Substitutions in a nanobody against ribosomal protein S17

The target was 30S ribosomal protein S17 from Katanobacteria: MEKKTIKGKVVSTKMKNTAVLEIAIERRHPVYGKRYTKYTRIKAENLIKAKLGDMVLAVETRPLSRSKRHLITKII

The starting nanobody, numbered sequentially rather than by an antibody scheme, was: EVQLVESGGGLVQAGGSLRLSCVASGITLGDYIHAWYRQPPGNERDWVATIYEEHTPLADSVKGRFTVSRDNAKNTLYLQMNSLEPEDTATYYCWDRRYNIWGQGTLVTVSS

Co-folded model of the target and the binder:
């Protein structure tokens, strides 16, 4: 129900008005319970002109394109 | 017919304030992504501010001076511009992301 703000690192700004964000996701091994970090990438609307290497906050939105469902709202 | 109509521009002295309005018709602004852009004379259109739900990011050049807001009862976006500088001289446009629709713009001229 509630939309979450996520934190990510800008790893690409090559597309117009779009940044690719690298998101760290903590996971647990289903048997042993040991925690590990998985990185995944998402596309976000980059109206605020965040640059490569920036840490940003993004909020989930309705689909803005086939693969873009987030809006960058702040550069940390 | 979807339209955005900006108003509130004019001539103002440096240090002054203006409030721009963008009235939407044919769509409900609601909580969708909208933005203000500006085009200085002889230059490209630059992003100024975004509004989406409670999030209102601003361009660095206007932080602390401009505020963006929305009045859903009036289906209107606002851009409050304080401490205006000659560099703020531009035609200001509002923009709807969902339909990629622009208003026709309102001219703001800031004199020293």
């Amino acid at each position: 129900m509630e939309k979450k703000t996520i934190k990510g690192k800008v790893v690409s700004t090559k597309m117009k008005n779009t940044a690719v964000l690298e998101i760290a996701i903590e996971r647990r091994h289903p048997v042993y319970g040991k925690r590990y970090t998985k990185y995944t990438r998402i596309k976000a609307e980059n109206l605020i002109k965040a640059k490569l290497g920036d840490m940003v906050l993004a909020v989930e939105t309705r689909p803005l394109s086939r693969s873009k469902r987030h809006l960058i709202t702040k550069i940390i | 017919e979807v339209q955005l109509v900006e108003s509130g521009g004019g001539l103002v002295q440096a240090g002054g304030s203006l409030r721009l309005s963008c009235v939407a018709s044919g769509i409900t602004l609601g909580d969708y992504i909208h933005a203000w852009y500006r085009q200085p004379p002889g230059n490209e259109r630059d992003w100024v501010a975004t509004i989406y739900e409670e999030h209102t990011p601003l361009a660095d050049s206007v932080k602390g001076r401009f505020t963006v807001s929305r009045d859903n009862a009036k289906n209107t976006l606002y851009l409050q511009m304080n401490s205006l500088e000659p560099e703020d001289t531009a035609t200001y446009y509002c923009w709807d992301r969902r339909y990629n629709i622009w208003g026709q713009g309102t001219l703001v001229t800031v004199s020293s």

All structures and outcomes here came from comparing computed models of the complex, not from measurement.

Carrying Y to R at position 32 and H to P at position 55, the binder was predicted to be weaker than its parent, the starting design. In the parent, Y32 in CDR1 only grazed the target's R62, while H55 in CDR2 rested against the target's V59 and T73. The variant could not be placed reliably. Arginine may have been repelled by R62, or proline may have distorted CDR2.

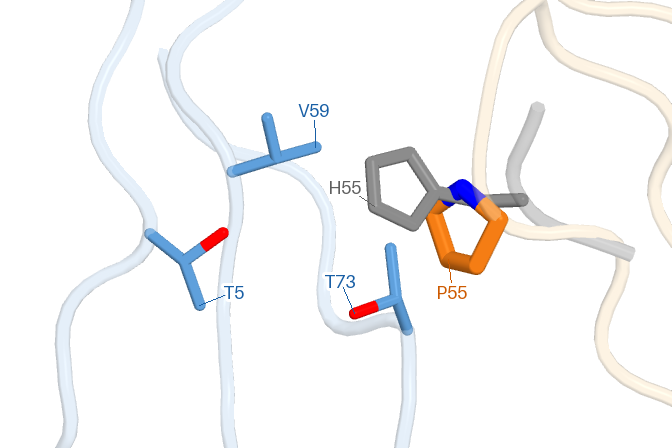
H to P at position 55, overlaid on the parent's pose near target T5, V59 and T73, with the old side chain gray, the new one orange and target residues blue. These views use one predicted model apiece and draw its polar contacts as dashes; the discussion ignores those that don't recur across predictions.

Y to P at position 32 and R to K at position 97 came next, and predicted affinity fell. The parent's R97, in CDR3, formed a salt bridge with target E45 and a hydrogen bond to the backbone of target L64, despite the like charge of target K68 nearby. Lysine keeps the charge but lacks arginine's broad array of hydrogen-bond donors. With no dependable model of the complex, that loss could not be separated from the proline's effect.

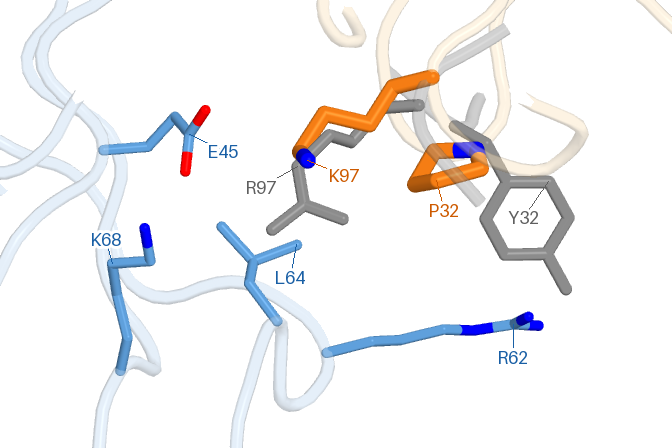
R to K at position 97 and Y to P at position 32, with target E45, R62, L64 and K68.

The binder with Y to G at position 32, Y to F at position 52, E to F at position 53 and Y to L at position 99 was expected to bind more avidly than the parent. In CDR2, F52 gave up the tyrosine's hydrogen bonds to target K3 and the E60 backbone, but kept its ring against target V59, T61 and L71. F53 lay along K3 in place of a salt bridge, while G32 and L99 made no lasting contact. The polar links thus seemed dispensable, although the contacts did not explain the gain. This design became the parent.

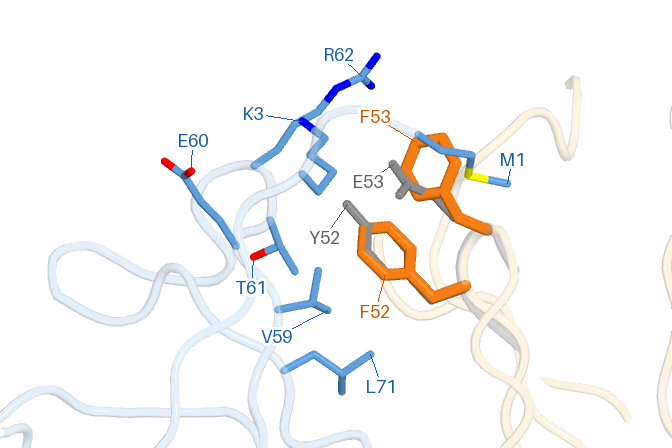
Y to F at position 52 and E to F at position 53, with target K3, V59, E60, T61 and L71.

Carrying I to V at position 33, F to D at position 53, H to N at position 55 and R to Q at position 97, the binder was predicted to be much weaker. No trustworthy pose emerged. The parent's I33, in CDR1, nestled against target L64 and L71, which the shorter valine might struggle to span. Glutamine also removed the charge that paired with target E45, so several losses may have added up.

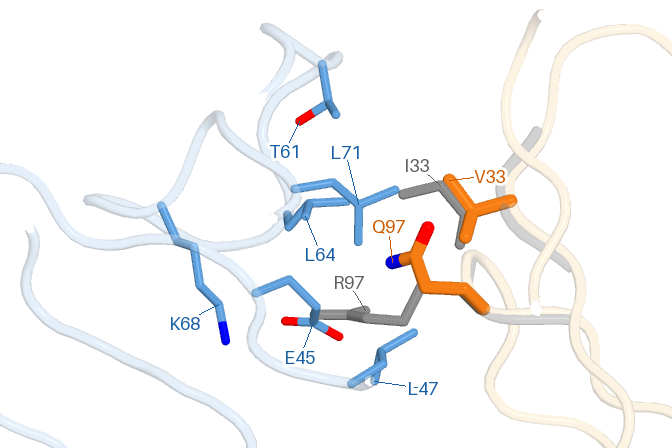
R to Q at position 97 and I to V at position 33, overlaid on the parent's pose near target E45, L64, K68 and L71.

With F to A at position 53 and W to Y at position 95, modelled affinity dropped sharply. In the parent, F53 lay along target K3, and W95 in CDR3 covered target L47. Both substitutions reduced the nonpolar surface on offer, but the variant's placement was too uncertain to show which mattered.

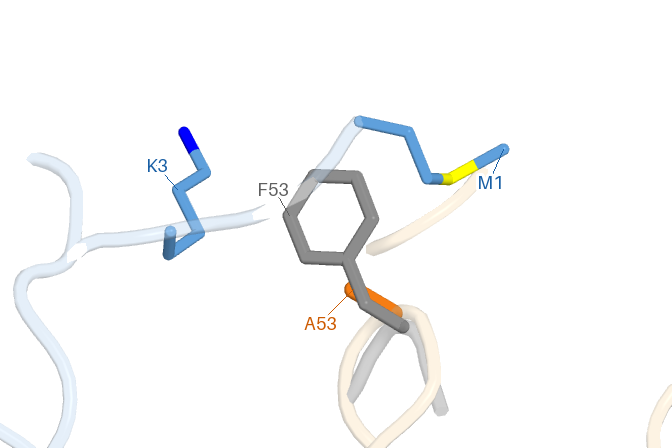
F to A at position 53, with target M1 and K3.

The binder with D to E at position 31 and F to Y at position 53 was expected to bind about as avidly as the parent. The longer E31, in CDR1, reached target R62 to form a new salt bridge, and Y53 lay against target K3 as phenylalanine had. Exposed salt bridges often add little, since water already solvates both charges well. The parent was kept.

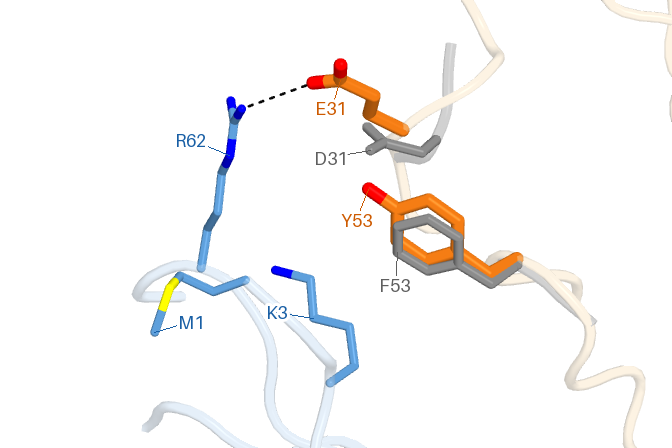
F to Y at position 53 and D to E at position 31, with target M1, K3 and R62.

Carrying D to P at position 31, I to L at position 33, F to L at position 52 and P to M at position 57, the binder was predicted to be far weaker. The parent's I33 and F52 met at target L71, and its P57 in CDR2 sat against target I48 and T73. The variant had no well-defined pose. All the replacements were nonpolar, which suggested that side-chain shape or loop geometry mattered as well as hydrophobicity.

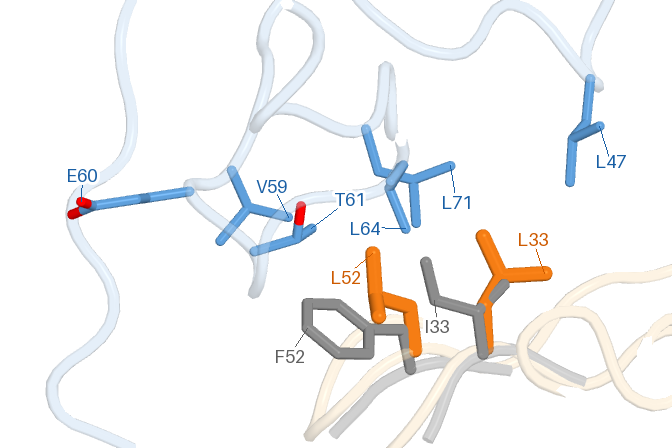
F to L at position 52 and I to L at position 33, overlaid on the parent's pose near target V59, T61, L64 and L71.

Substituting I to L at position 33 and F to S at position 52 lowered predicted affinity steeply. The model could not settle on a binding mode. A small, polar serine would be unlikely to cover target V59, T61 and L71 as the ring had, and leucine branches differently from the isoleucine that fitted against target L64.

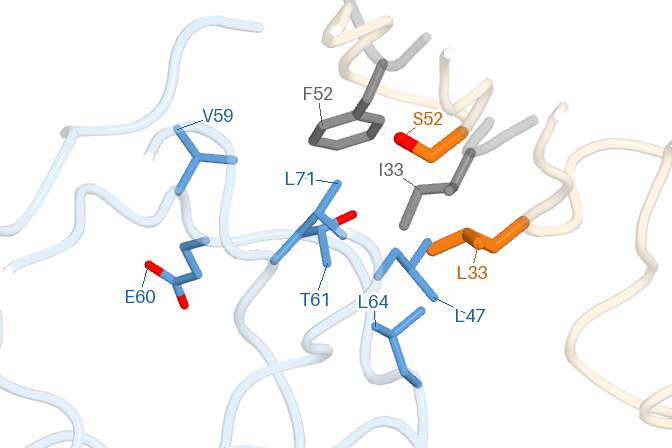
I to L at position 33 and F to S at position 52, with target V59, T61, L64 and L71.

The binder with T to V at position 50 and F to A at position 53 was expected to bind far more avidly than the parent. In CDR2, T50 had only brushed target L47 and L71. Valine, similar in shape but with a methyl for the hydroxyl, made firm contact with L47. The binder's framework contacts changed too: W47 exchanged target L47 for K49, and D46 gained a salt bridge to K49. A53 no longer reached target K3. Better nonpolar packing by valine was a plausible cause, though it was not tested alone. Alanine's tolerance here also cast suspicion on Y95 in the earlier design that paired them. This design became the parent.

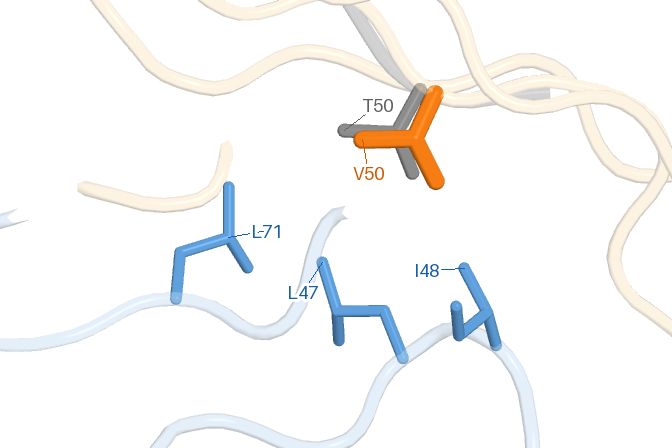
T to V at position 50, with target L47, I48 and L71.

Carrying H to Y at position 55 and L to Y at position 99, the binder was predicted to be about as strong as its parent. Y55 preserved the ring contact with target V59 and T73 and added a hydrogen bond to target T5, without evident benefit. Position 99 in CDR3 stayed clear of the target. Neither substitution was carried forward.

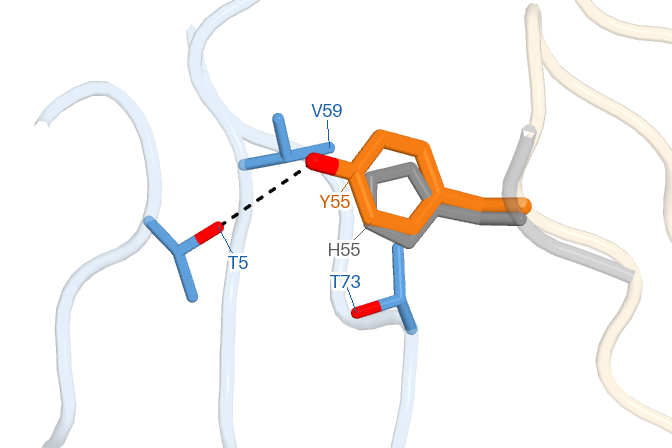
H to Y at position 55, with target T5, V59 and T73.

The binder was then modified by L to F at position 29, G to Y at position 32, V to T at position 50 and A to E at position 53, and its computed affinity fell greatly. Y32 leaned on target R62 and hydrogen-bonded to it, while F29 and E53 did not engage the target. T50 again merely skimmed target L47 and L71. The binder's W47 returned to target L47, and both framework contacts with target K49 vanished. This reversal strengthened the case for valine at position 50, without isolating it.

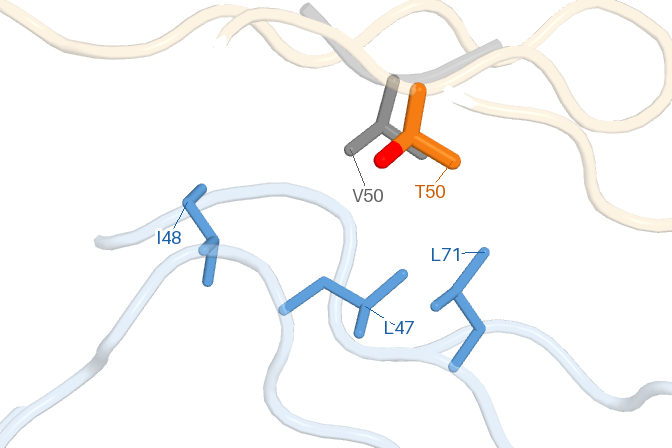
V to T at position 50, with target L47, I48 and L71.

The binder with I to V at position 33 and R to Y at position 97 was expected to bind much less avidly. V33 still touched target L71 but fell short of L64. Y97 lay against target E45 and hydrogen-bonded to it, but offered neither the salt bridge nor the bond to the L64 backbone. Both substitutions thus loosened the hold on L64, which may explain the size of the loss.

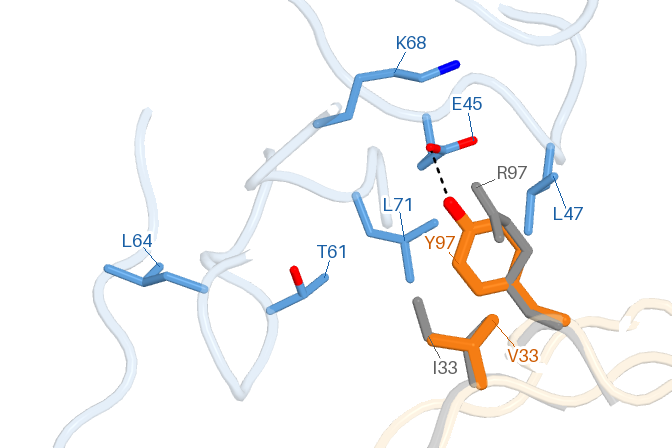
R to Y at position 97 and I to V at position 33, with target E45, L64, K68 and L71.

Carrying D to T at position 31, I to A at position 33, F to N at position 52 and R to Y at position 97, the binder was predicted to be far weaker. Its position on the target was unresolved. The parent's D31 had only skirted target R62, so likelier causes were the shrunken side chains facing target L71 and the missing charge opposite target E45.

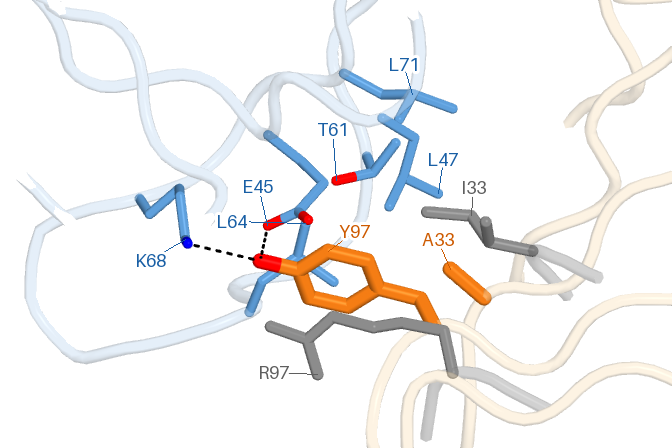
R to Y at position 97 and I to A at position 33, with target E45, L64, K68 and L71.

With I to L at position 33, F to W at position 52, P to D at position 57 and R to Y at position 97, predicted affinity plunged. No reliable complex was obtained. Tryptophan may have been too bulky for phenylalanine's place on target V59, T61 and L71, and aspartate would bring a charge beside the nonpolar target I48. The loss of R97 confounded both explanations.

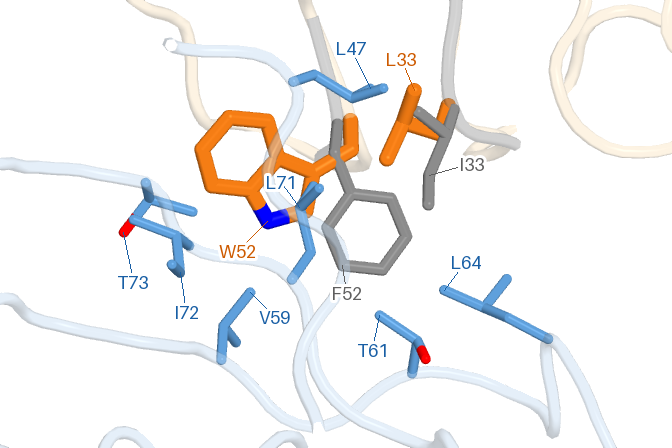
F to W at position 52 and I to L at position 33, overlaid on the parent's pose near target V59, T61, L64 and L71.

The binder with V to Y at position 50, E to I at position 54, H to S at position 55 and W to N at position 95 was expected to bind far less avidly. The parent's V50 and W95 shared target L47, whereas E54 made no persistent contact. The variant could not be docked convincingly. Tyrosine might crowd L47, while asparagine would cover it poorly and serine would offer little to target V59.

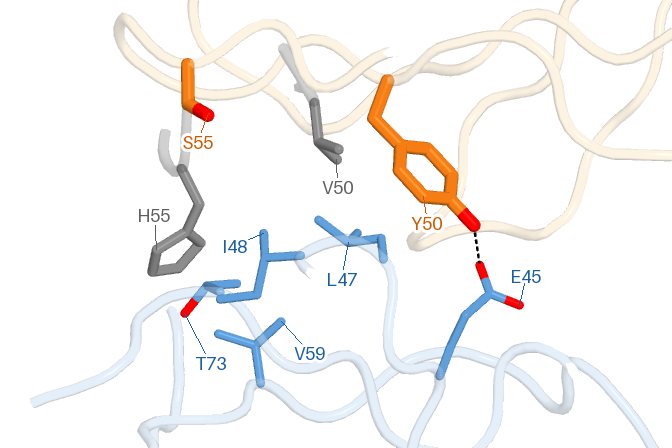
V to Y at position 50 and H to S at position 55, with target L47, I48, V59 and T73.

Carrying I to V at position 33, F to I at position 52, P to Y at position 57 and W to Y at position 95, the binder was predicted to be much weaker. Its pose was again uncertain. These substitutions together reshaped the side chains that had met target L64, L71, I48 and L47, so none could be singled out.

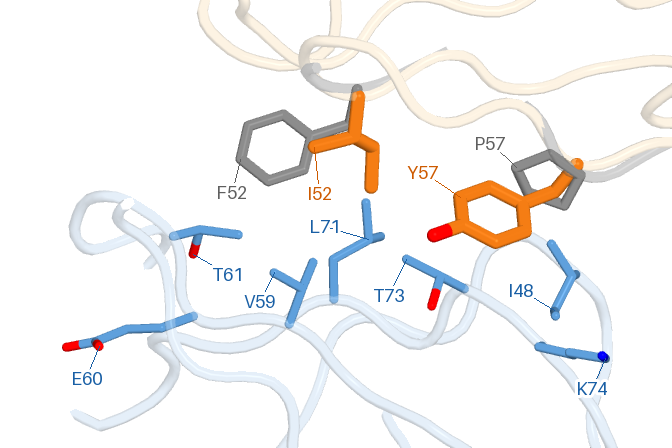
F to I at position 52 and P to Y at position 57, overlaid on the parent's pose near target I48, V59, T61, L71 and T73.

Substituting D to E at position 31 and F to L at position 52 lowered modelled affinity. L52 kept target L71 but lost V59 and T61, and the binder's R97 lost its hydrogen bond to the target's L64 backbone. E31 found no stable partner this time. Since E31 had been tolerated in an earlier design, the likelier cause was leucine's failure to match the reach of a flat ring.

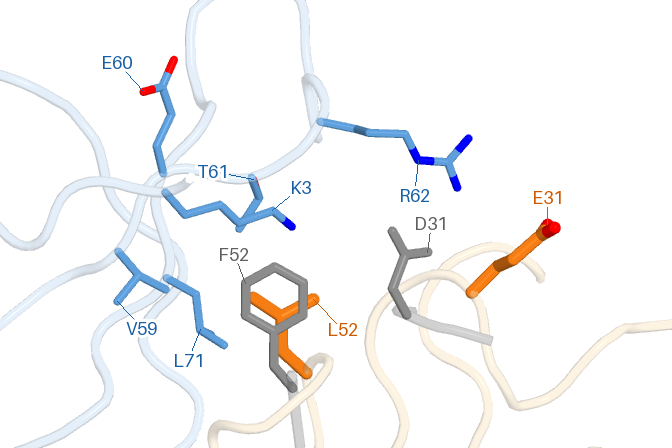
F to L at position 52 and D to E at position 31, with target V59, T61, R62 and L71.

The binder with I to T at position 33 and F to W at position 52 was expected to bind far less avidly. No credible pose was found. Threonine would put a hydroxyl by target L64 and L71, and tryptophan might overfill the neighboring space.

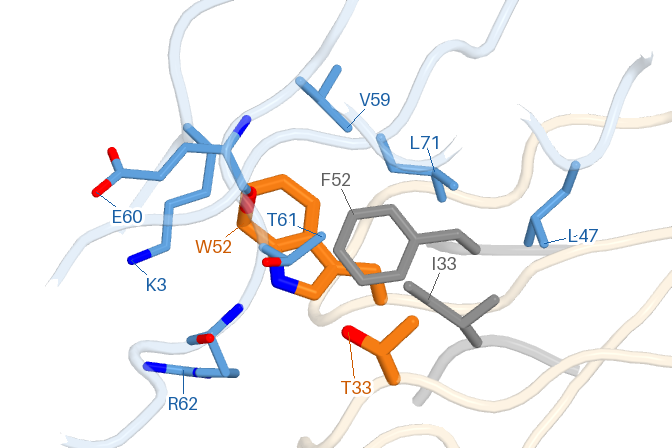
F to W at position 52 and I to T at position 33, with target V59, T61 and L71.

The best design overall came from the T to V and F to A pair. It differed from the start by G32, V50, F52, A53 and L99, had a confidently modelled interface and was predicted to bind far more strongly. Its sequence was: EVQLVESGGGLVQAGGSLRLSCVASGITLGDGIHAWYRQPPGNERDWVAVIFAEHTPLADSVKGRFTVSRDNAKNTLYLQMNSLEPEDTATYYCWDRRLNIWGQGTLVTVSS

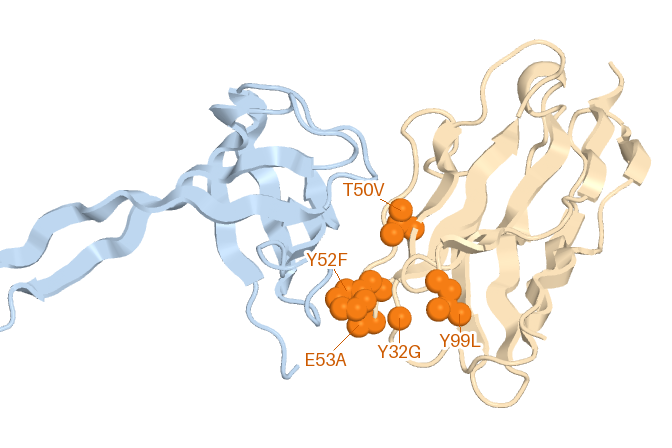
The whole final complex, with the target pale blue, the binder pale orange and side chains that differ from the start as orange spheres.

Against this target, the predictions favored closely fitted nonpolar side chains: isoleucine at binder position 33 against target L64 and L71, phenylalanine at 52 across V59, T61 and L71, and valine at 50 with tryptophan at 95 on L47. Proline at 57 against target I48 and T73, and histidine or tyrosine at 55 against V59 and T73, completed that surface. Around it, the favored design had arginine at 97 for target E45 and the L64 backbone, and framework D46 and W47 for target K49.

Binder positions 31, 53 and 99 appeared permissive, and extra polar contacts with target K3, T5 or R62 brought no evident gain. The predictions argued against a polar or bulky residue at 50, a non-aromatic or oversized one at 52, and any of the replacements tried at 33, 57, 95 or 97. Because substitutions always came in groups, these preferences remained inferences.